# Side-chain replacements in a minibinder against an Actinomyces DUF559 protein

The starting design is a 63-residue minibinder that lays its first helix across a DUF559 domain-containing protein from Actinomyces. All structures and binding effects here are computed, not observed in experiments.

Target sequence: MLIAFMRCVEPLDALIALDAALRGGMIAKEMHARLRGNRNGQLRQLLNRANPKARSPLETIARYELEEAGATPEAGAELPIGELDLLLGRLDIETDGHEFHSQRADWEHDRHRDQWLIAHGYTPLRLTARQVLAHQTVELVRPVAQRLGWWPDCASRP

Starting binder: SDDEEILEFLEFVYPIRKELVELEYKEGVINDKQFKRNKKELKKAYKVIERLRRKVEEERRRQ

The predicted pose of the binder on its target:
């Protein structure tokens, strides 16, 4: 029974759920204890990668794929203009969660936020929901991060 | 119990996965055939969840 069910829950899908559970108020320590047992070993390992600051499944997808490619993005960095999605050096990687609730005011806020970031030495890079769902995050982020010197191979060189 | 913990997690996973499948279809990431296949897999997963609910309820009655 449960083995067949585990085939229906990919690691990424599980991580999305774990991020959401932590953001919803579940305590990581209690969740880790609840996931004991051989059947839950993979889920416990994913819990170690879970982050309560992920505000949408799109952010979790992007973070997971960057980590699988060897990057270590910081989730939820707080700046005066608000909380960032993912930060790699000074590259701000934003997943477009606004496509769930896109409005004119949201568009203008995003432009103002980008302007502030650029003025303060950050490089904003906005991914669309389609790009993230099509698993294009690394393809889009790595060339920019490499050019700016914030991809791990460049960052790890003396 | 392990079964209760697994059920609680799956109750959380299912609606998120369902919403993602619908968003993937809306955004054109998956076609009609893939959407129907994914919806069938969601139905299978729901039946497994229902079966586990009954098992957990029976375990609680024995305690």
């Amino acid at each position: 029974m449960l083995i067949a069910f585990m085939r229906c829950v990919e690691p990424l899908d599980a991580l999305i759920a774990l991020d959401a559970a932590l953001r919803g108020g579940m305590i990581a320590k209690e969740m880790h204890a609840r996931l004991r047992g051989n059947r839950n070993g993979q889920l416990r390992q994913l819990l170690n990668r879970a982050n309560p600051k992920a505000r949408s499944p799109l952010e979790t997808i992007a973070r997971y794929e960057l980590e699988e490619a060897g990057a270590t993005p910081e989730a939820g960095a707080e700046l005066p203009i608000g909380e960032l999605d993912l930060l790699l050096g000074r590259l701000d990687i934003e997943t477009d969660g606004h496509e769930f609730h896109s409005q004119r005011a949201d568009w203008e806020h995003d432009r103002h936020r980008d302007q502030w970031l650029i003025a303060h030495g950050y490089t904003p890079l906005r991914l669309t929901a389609r790009q993230v769902l099509a698993h294009q995050t690394v393809e889009l982020v790595r060339p920019v991060a490499q050019r700016l010197g914030w991809w791990p191979d460049c960052a790890s060189r003396p | 119990s392990d079964d209760e913990e697994i059920l609680e997690f799956l109750e959380f996973v299912y609606p998120i996965r369902k919403e993602l499948v619908e968003l993937e279809y809306k955004e054109g990431v998956i076609n009609d055939k893939q959407f129907k296949r994914n919806k069938k897999e969601l139905k299978k997963a729901y039946k497994v969840i229902e079966r586990l609910r009954r098992k957990v309820e029976e375990e609680r009655r024995r305690q």

Early in that helix, the binder's Phe9 sits against target Ala14, Ala17, Leu18 and Leu43, while its Phe12 covers target Ala20 and Ala21. Binder Asp2, Glu8 and Arg17 form salt bridges with target Arg39, Arg34 and Asp13, respectively. Farther along, binder Leu23, Glu24, Glu27 and Val29 gather around target Leu133. The second helix reaches target Met1 and Phe5 through Val48.

Each round is compared with the current lead, the best design so far.

## 1. E19W

With E19W, predicted affinity stays about the same. Binder Glu19 has no steady target contact, whereas tryptophan reaches target Pro57, Glu99 and Phe100, and binder Phe9 picks up target Met6. The added contact brings no clear benefit, so the replacement is not kept.

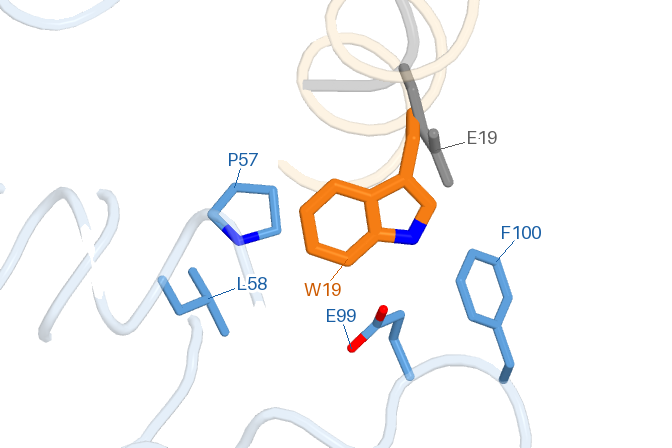
E19W near target Pro57, Glu99 and Phe100, with the old side chain gray, the new one orange and target residues blue. The close-ups each come from a single predicted structure, whose polar contacts are dashed; a bond that most other predictions lack is treated as absent in the text.

## 2. V29W

V29W makes a far poorer predicted binder. Val29, in the binder's loop, rests on target Leu133, and the tryptophan variant has no reliable pose. The large indole may not fit where the compact valine does.

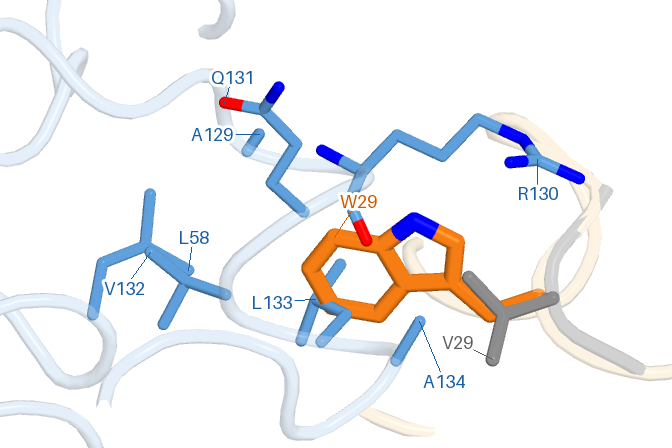
V29W laid onto the earlier design's pose, near target Arg130, Leu133 and Ala134.

## 3. K18L, L20F and E27N

When K18L, L20F and E27N go in together, predicted affinity falls sharply. In the lead, Lys18 has no steady partner and Leu20 touches target Pro57. Binder Glu27 lies against target Ala129, Arg130 and Leu133, with a backbone hydrogen bond to Arg130. The variant cannot be placed confidently, and no single replacement can be blamed.

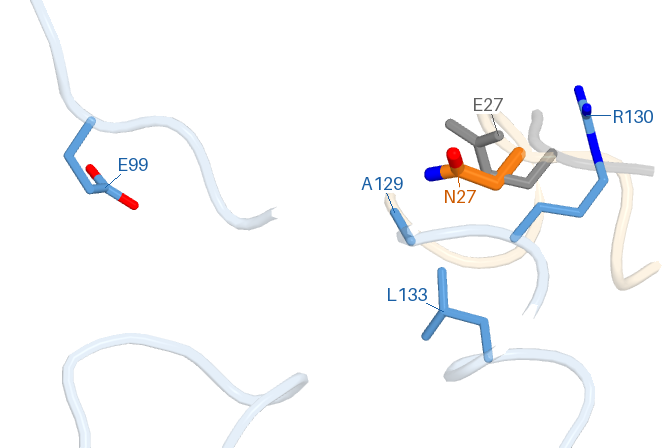
E27N with target Glu99, Ala129, Arg130 and Leu133.

## 4. I6A

I6A leaves the modelled interaction about as strong as before. Binder Ile6 contacts target Leu2, while alanine touches target Met1, and binder Phe9 gains target Met6. The larger side chain seems dispensable here, but the starting design remains the lead.

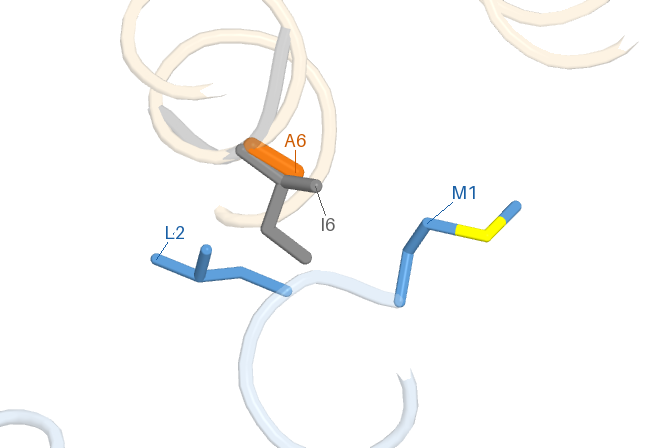
I6A near target Met1 and Leu2, with the old binder laid onto the new pose.

## 5. E27A

After E27A, the design is less likely to bind, by the model. Binder Glu27 lies close to the like charge of target Glu99, a repulsion that alanine would remove. Yet the pose becomes uncertain, suggesting that the glutamate's fit against target Ala129, Arg130 and Leu133 outweighs that cost.

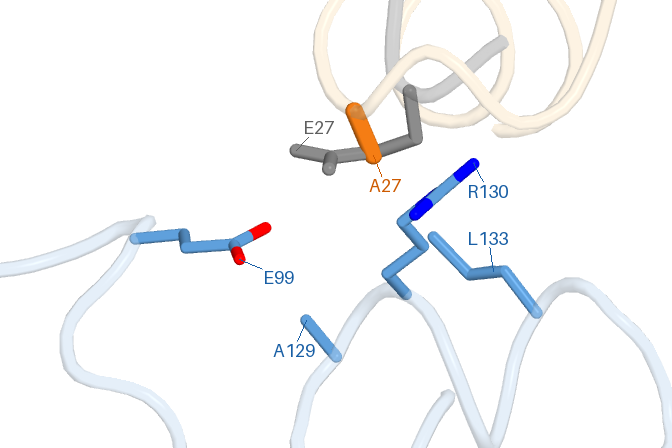
E27A with target Glu99, Ala129, Arg130 and Leu133.

## 6. V29L

Predicted affinity is lower with V29L. Leucine is hydrophobic like the valine that meets target Leu133, but it leaves the model unsure of the binding mode. Taken with the tryptophan result, this suggests that the loop position has little room for a longer side chain.

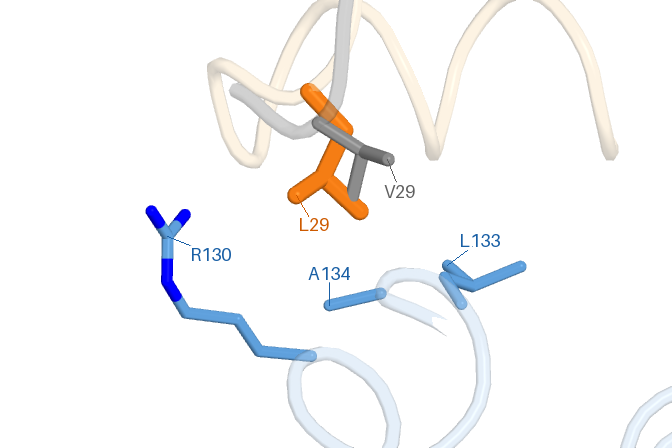
V29L beside target Arg130, Leu133 and Ala134.

## 7. R17I

The modelled interaction gets weaker with R17I. Binder Arg17 forms a salt bridge with target Asp13, which isoleucine cannot do, and no dependable pose emerges. Leaving that carboxylate without its partner is a plausible cause.

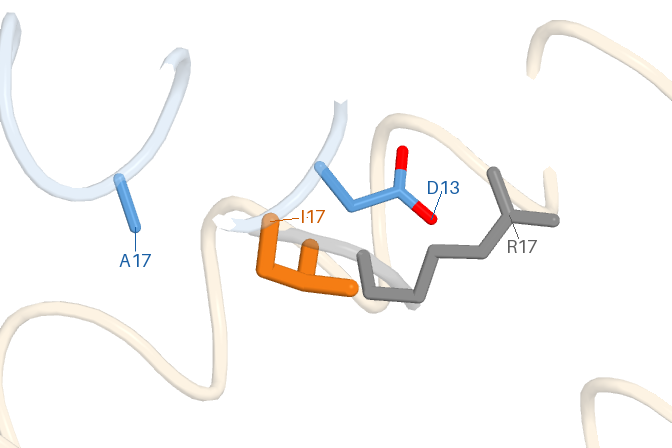
R17I near target Asp13 and Ala17.

## 8. R17D

R17D gives a poorer predicted binder. It exchanges the positive partner of target Asp13 for a short, negative side chain, and the placement is again uncertain. Both replacements at this position point to a need for positive charge.

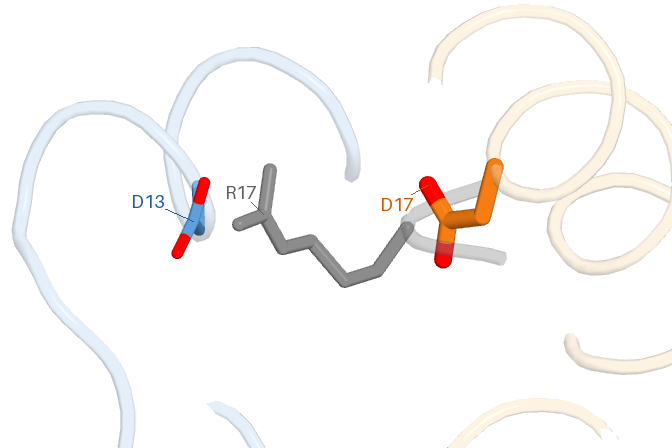
R17D with target Asp13.

## 9. L10M, I16L and E27Q

Combining L10M, I16L and E27Q lowers predicted affinity. In the lead, Leu10 touches target Phe5, Ile16 touches target Ala17, and Glu27 sits against target Arg130 and its neighbours. Although each replacement is conservative, the variant has no trustworthy pose. Their effects cannot be separated, though every variant lacking Glu27 has fared worse.

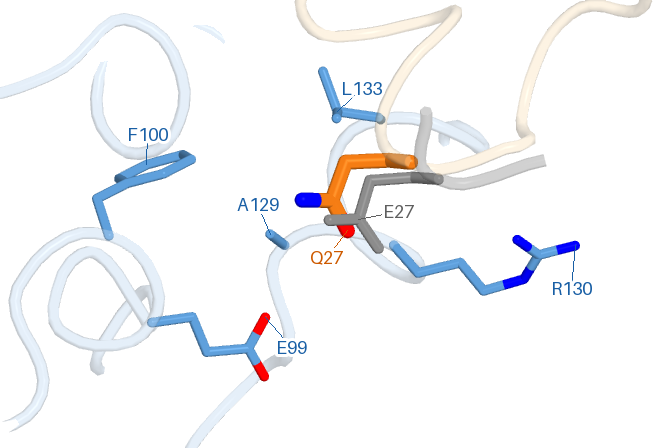
E27Q with target Glu99, Ala129, Arg130 and Leu133.

## 10. F9V

With F9V, predicted affinity falls. Binder Phe9 spans a hydrophobic patch of target Ala14, Ala17, Leu18 and Leu43. The valine variant is not docked with confidence, probably because so short a side chain leaves the patch underfilled.

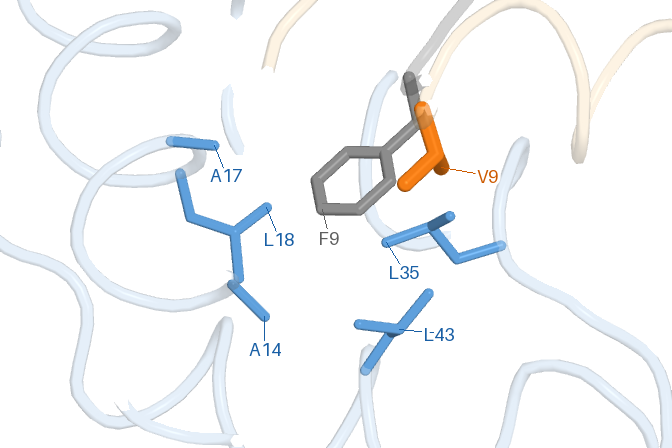
F9V laid onto the earlier design's pose, among target Ala14, Ala17, Leu18 and Leu43.

## 11. E5F, I16N and R51A

E5F, I16N and R51A together make a better predicted binder, and all three pass into the new lead. Where binder Glu5 touches only target Arg34, phenylalanine reaches target Met26, Met31, Arg34 and Leu35. An aromatic ring suits these methionine and leucine side chains.

At binder position 16, isoleucine's contact with target Ala17 gives way to asparagine's with target Ile16. Binder Arg51 only grazes target Met1, and alanine has no steady contact. Elsewhere, binder Ser1 gains a backbone hydrogen bond to target Arg34, Phe9 meets target Met6, and Ala45 meets target Phe5. The new ring is a tempting explanation, but no variant isolates it.

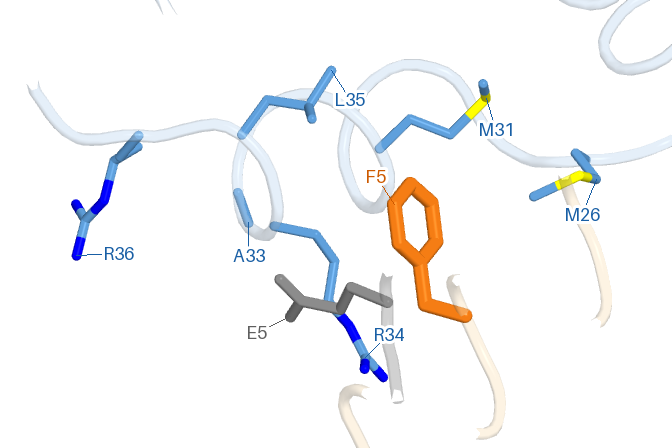
E5F among target Met26, Met31, Arg34 and Leu35.

## 12. R17K

Predicted affinity is essentially unchanged by R17K. Lysine preserves the salt bridge with target Asp13 and also rests against that residue. Given the isoleucine and aspartate results, positive charge appears to matter more than which basic side chain supplies it. The lead keeps arginine.

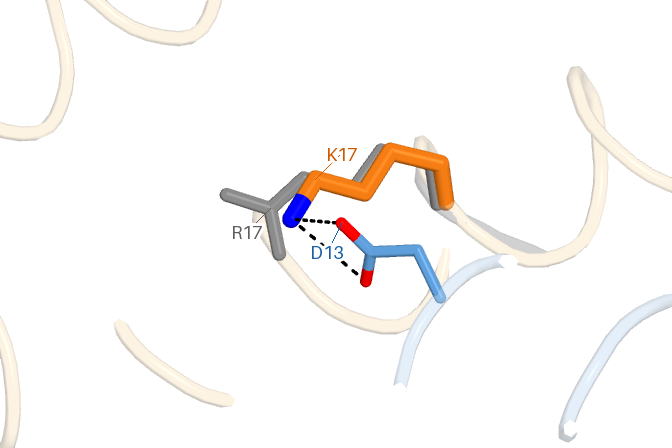
R17K with target Asp13.

## 13. F12Y

The modelled interaction gets stronger with F12Y, which joins the lead. In the preceding lead, Phe12 covers target Ala17, Ala20, Ala21, Gly24 and Met26. Tyrosine keeps all but Gly24, and binder Ala45 loses touch with target Phe5. The ring still suits this alanine-rich surface, but the contacts do not explain the gain.

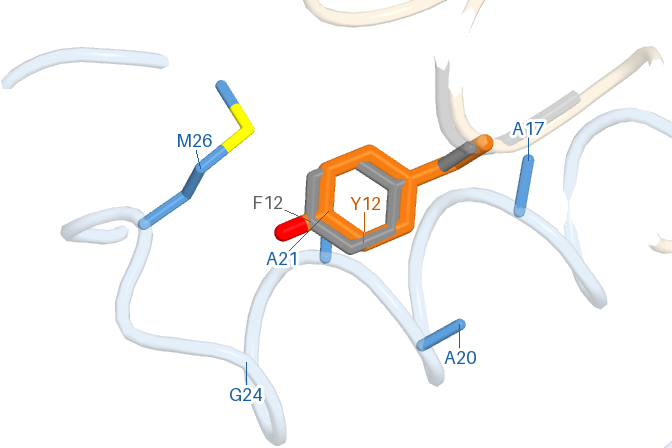
F12Y against target Ala17, Ala20, Ala21, Gly24 and Met26.

## 14. I6A

On the current lead, I6A makes predicted affinity rise sharply, and it is carried forward. Binder Ile6 now contacts target Leu2 and Met6, whereas alanine contacts target Ile3 and Met6. Other binder residues gain partners too: Phe5 meets target Met6, Val13 meets target Val9, and Leu20 meets target Ile61.

The smaller side chain may let the helix settle more snugly. The same replacement made little difference in round 4, so its value seems to depend on the intervening changes, perhaps the neighbouring phenylalanine.

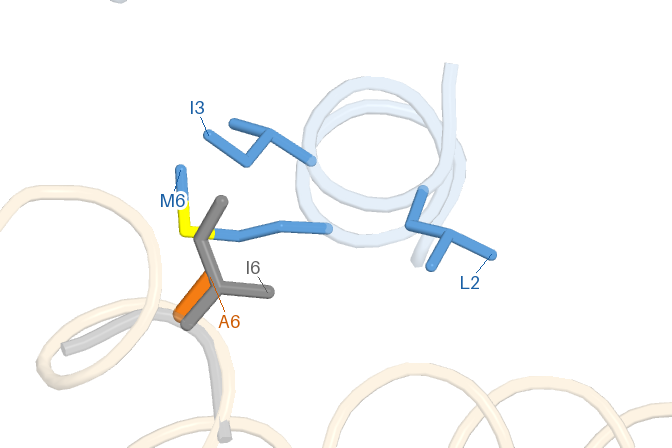
I6A beside target Leu2, Ile3 and Met6.

## 15. S1Y

By the model, S1Y makes the design less likely to bind. Binder Ser1 only brushes target Arg34, while tyrosine forms a backbone-to-backbone hydrogen bond with it and touches target Asn40. Binder Glu8 gains a salt bridge to target Arg34, but binder Ala51 loses target Leu2. These mostly added contacts do not account for the decline, and serine stays.

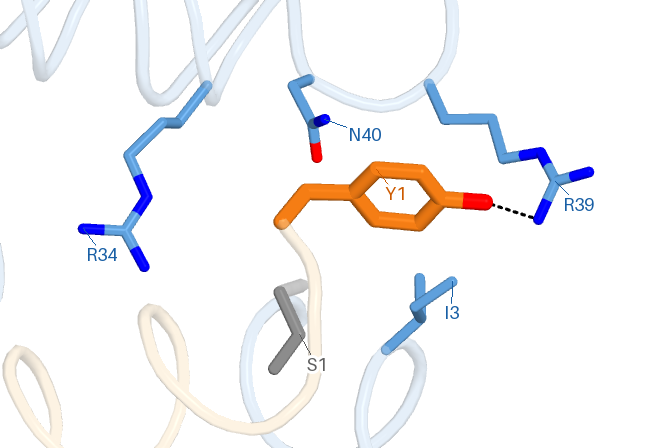
S1Y near target Arg34, Arg39 and Asn40, with the old binder laid onto the new pose.

## 16. N16Y

Predicted affinity is much lower with N16Y. Binder Asn16 rests on target Ile16, whereas tyrosine meets target Ala20 and the pose shifts. Binder Phe5 loses target Met6 and Leu35, and binder Phe9 trades target Ala14 for Leu2, Ala21 and Met26. The bulky ring probably pushes the helix out of its seat, disturbing contacts several turns away.

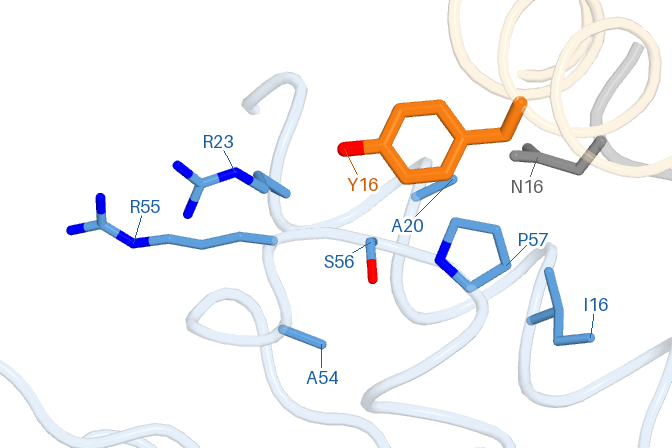
N16Y near target Ile16, Ala20 and Pro57.

## What the predictions favor

The best design overall comes from round 14 and carries E5F, I6A, F12Y, I16N and R51A. It is a far better predicted binder than the start, with a confidently modelled interface.

Final binder: SDDEFALEFLEYVYPNRKELVELEYKEGVINDKQFKRNKKELKKAYKVIEALRRKVEEERRRQ

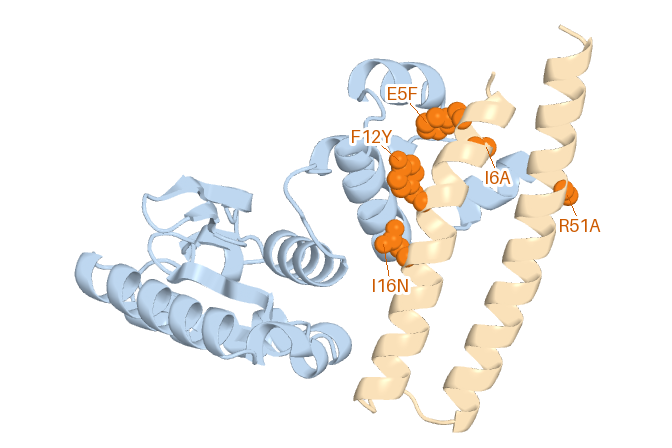
The whole final complex, with the target pale blue, the binder pale orange and side chains that differ from the start as orange spheres.

The predictions favor aromatic side chains along the binder's first helix. Phe9 covers target Met6, Ala14, Ala17 and Leu18, and Tyr12 does better than phenylalanine over target Ala20 and Ala21. Binder Phe5 fits among target Met26, Met31 and Leu35, though its own contribution is untested. With these rings present, a small alanine is preferred at position 6.

Farther along, the model favors arginine or lysine at binder position 17 opposite target Asp13, glutamate at 27 against target Arg130, and a compact valine at 29 against target Leu133. It argues against shrinking Phe9, removing the positive charge at 17, enlarging Val29, or placing tyrosine at binder positions 1 or 16.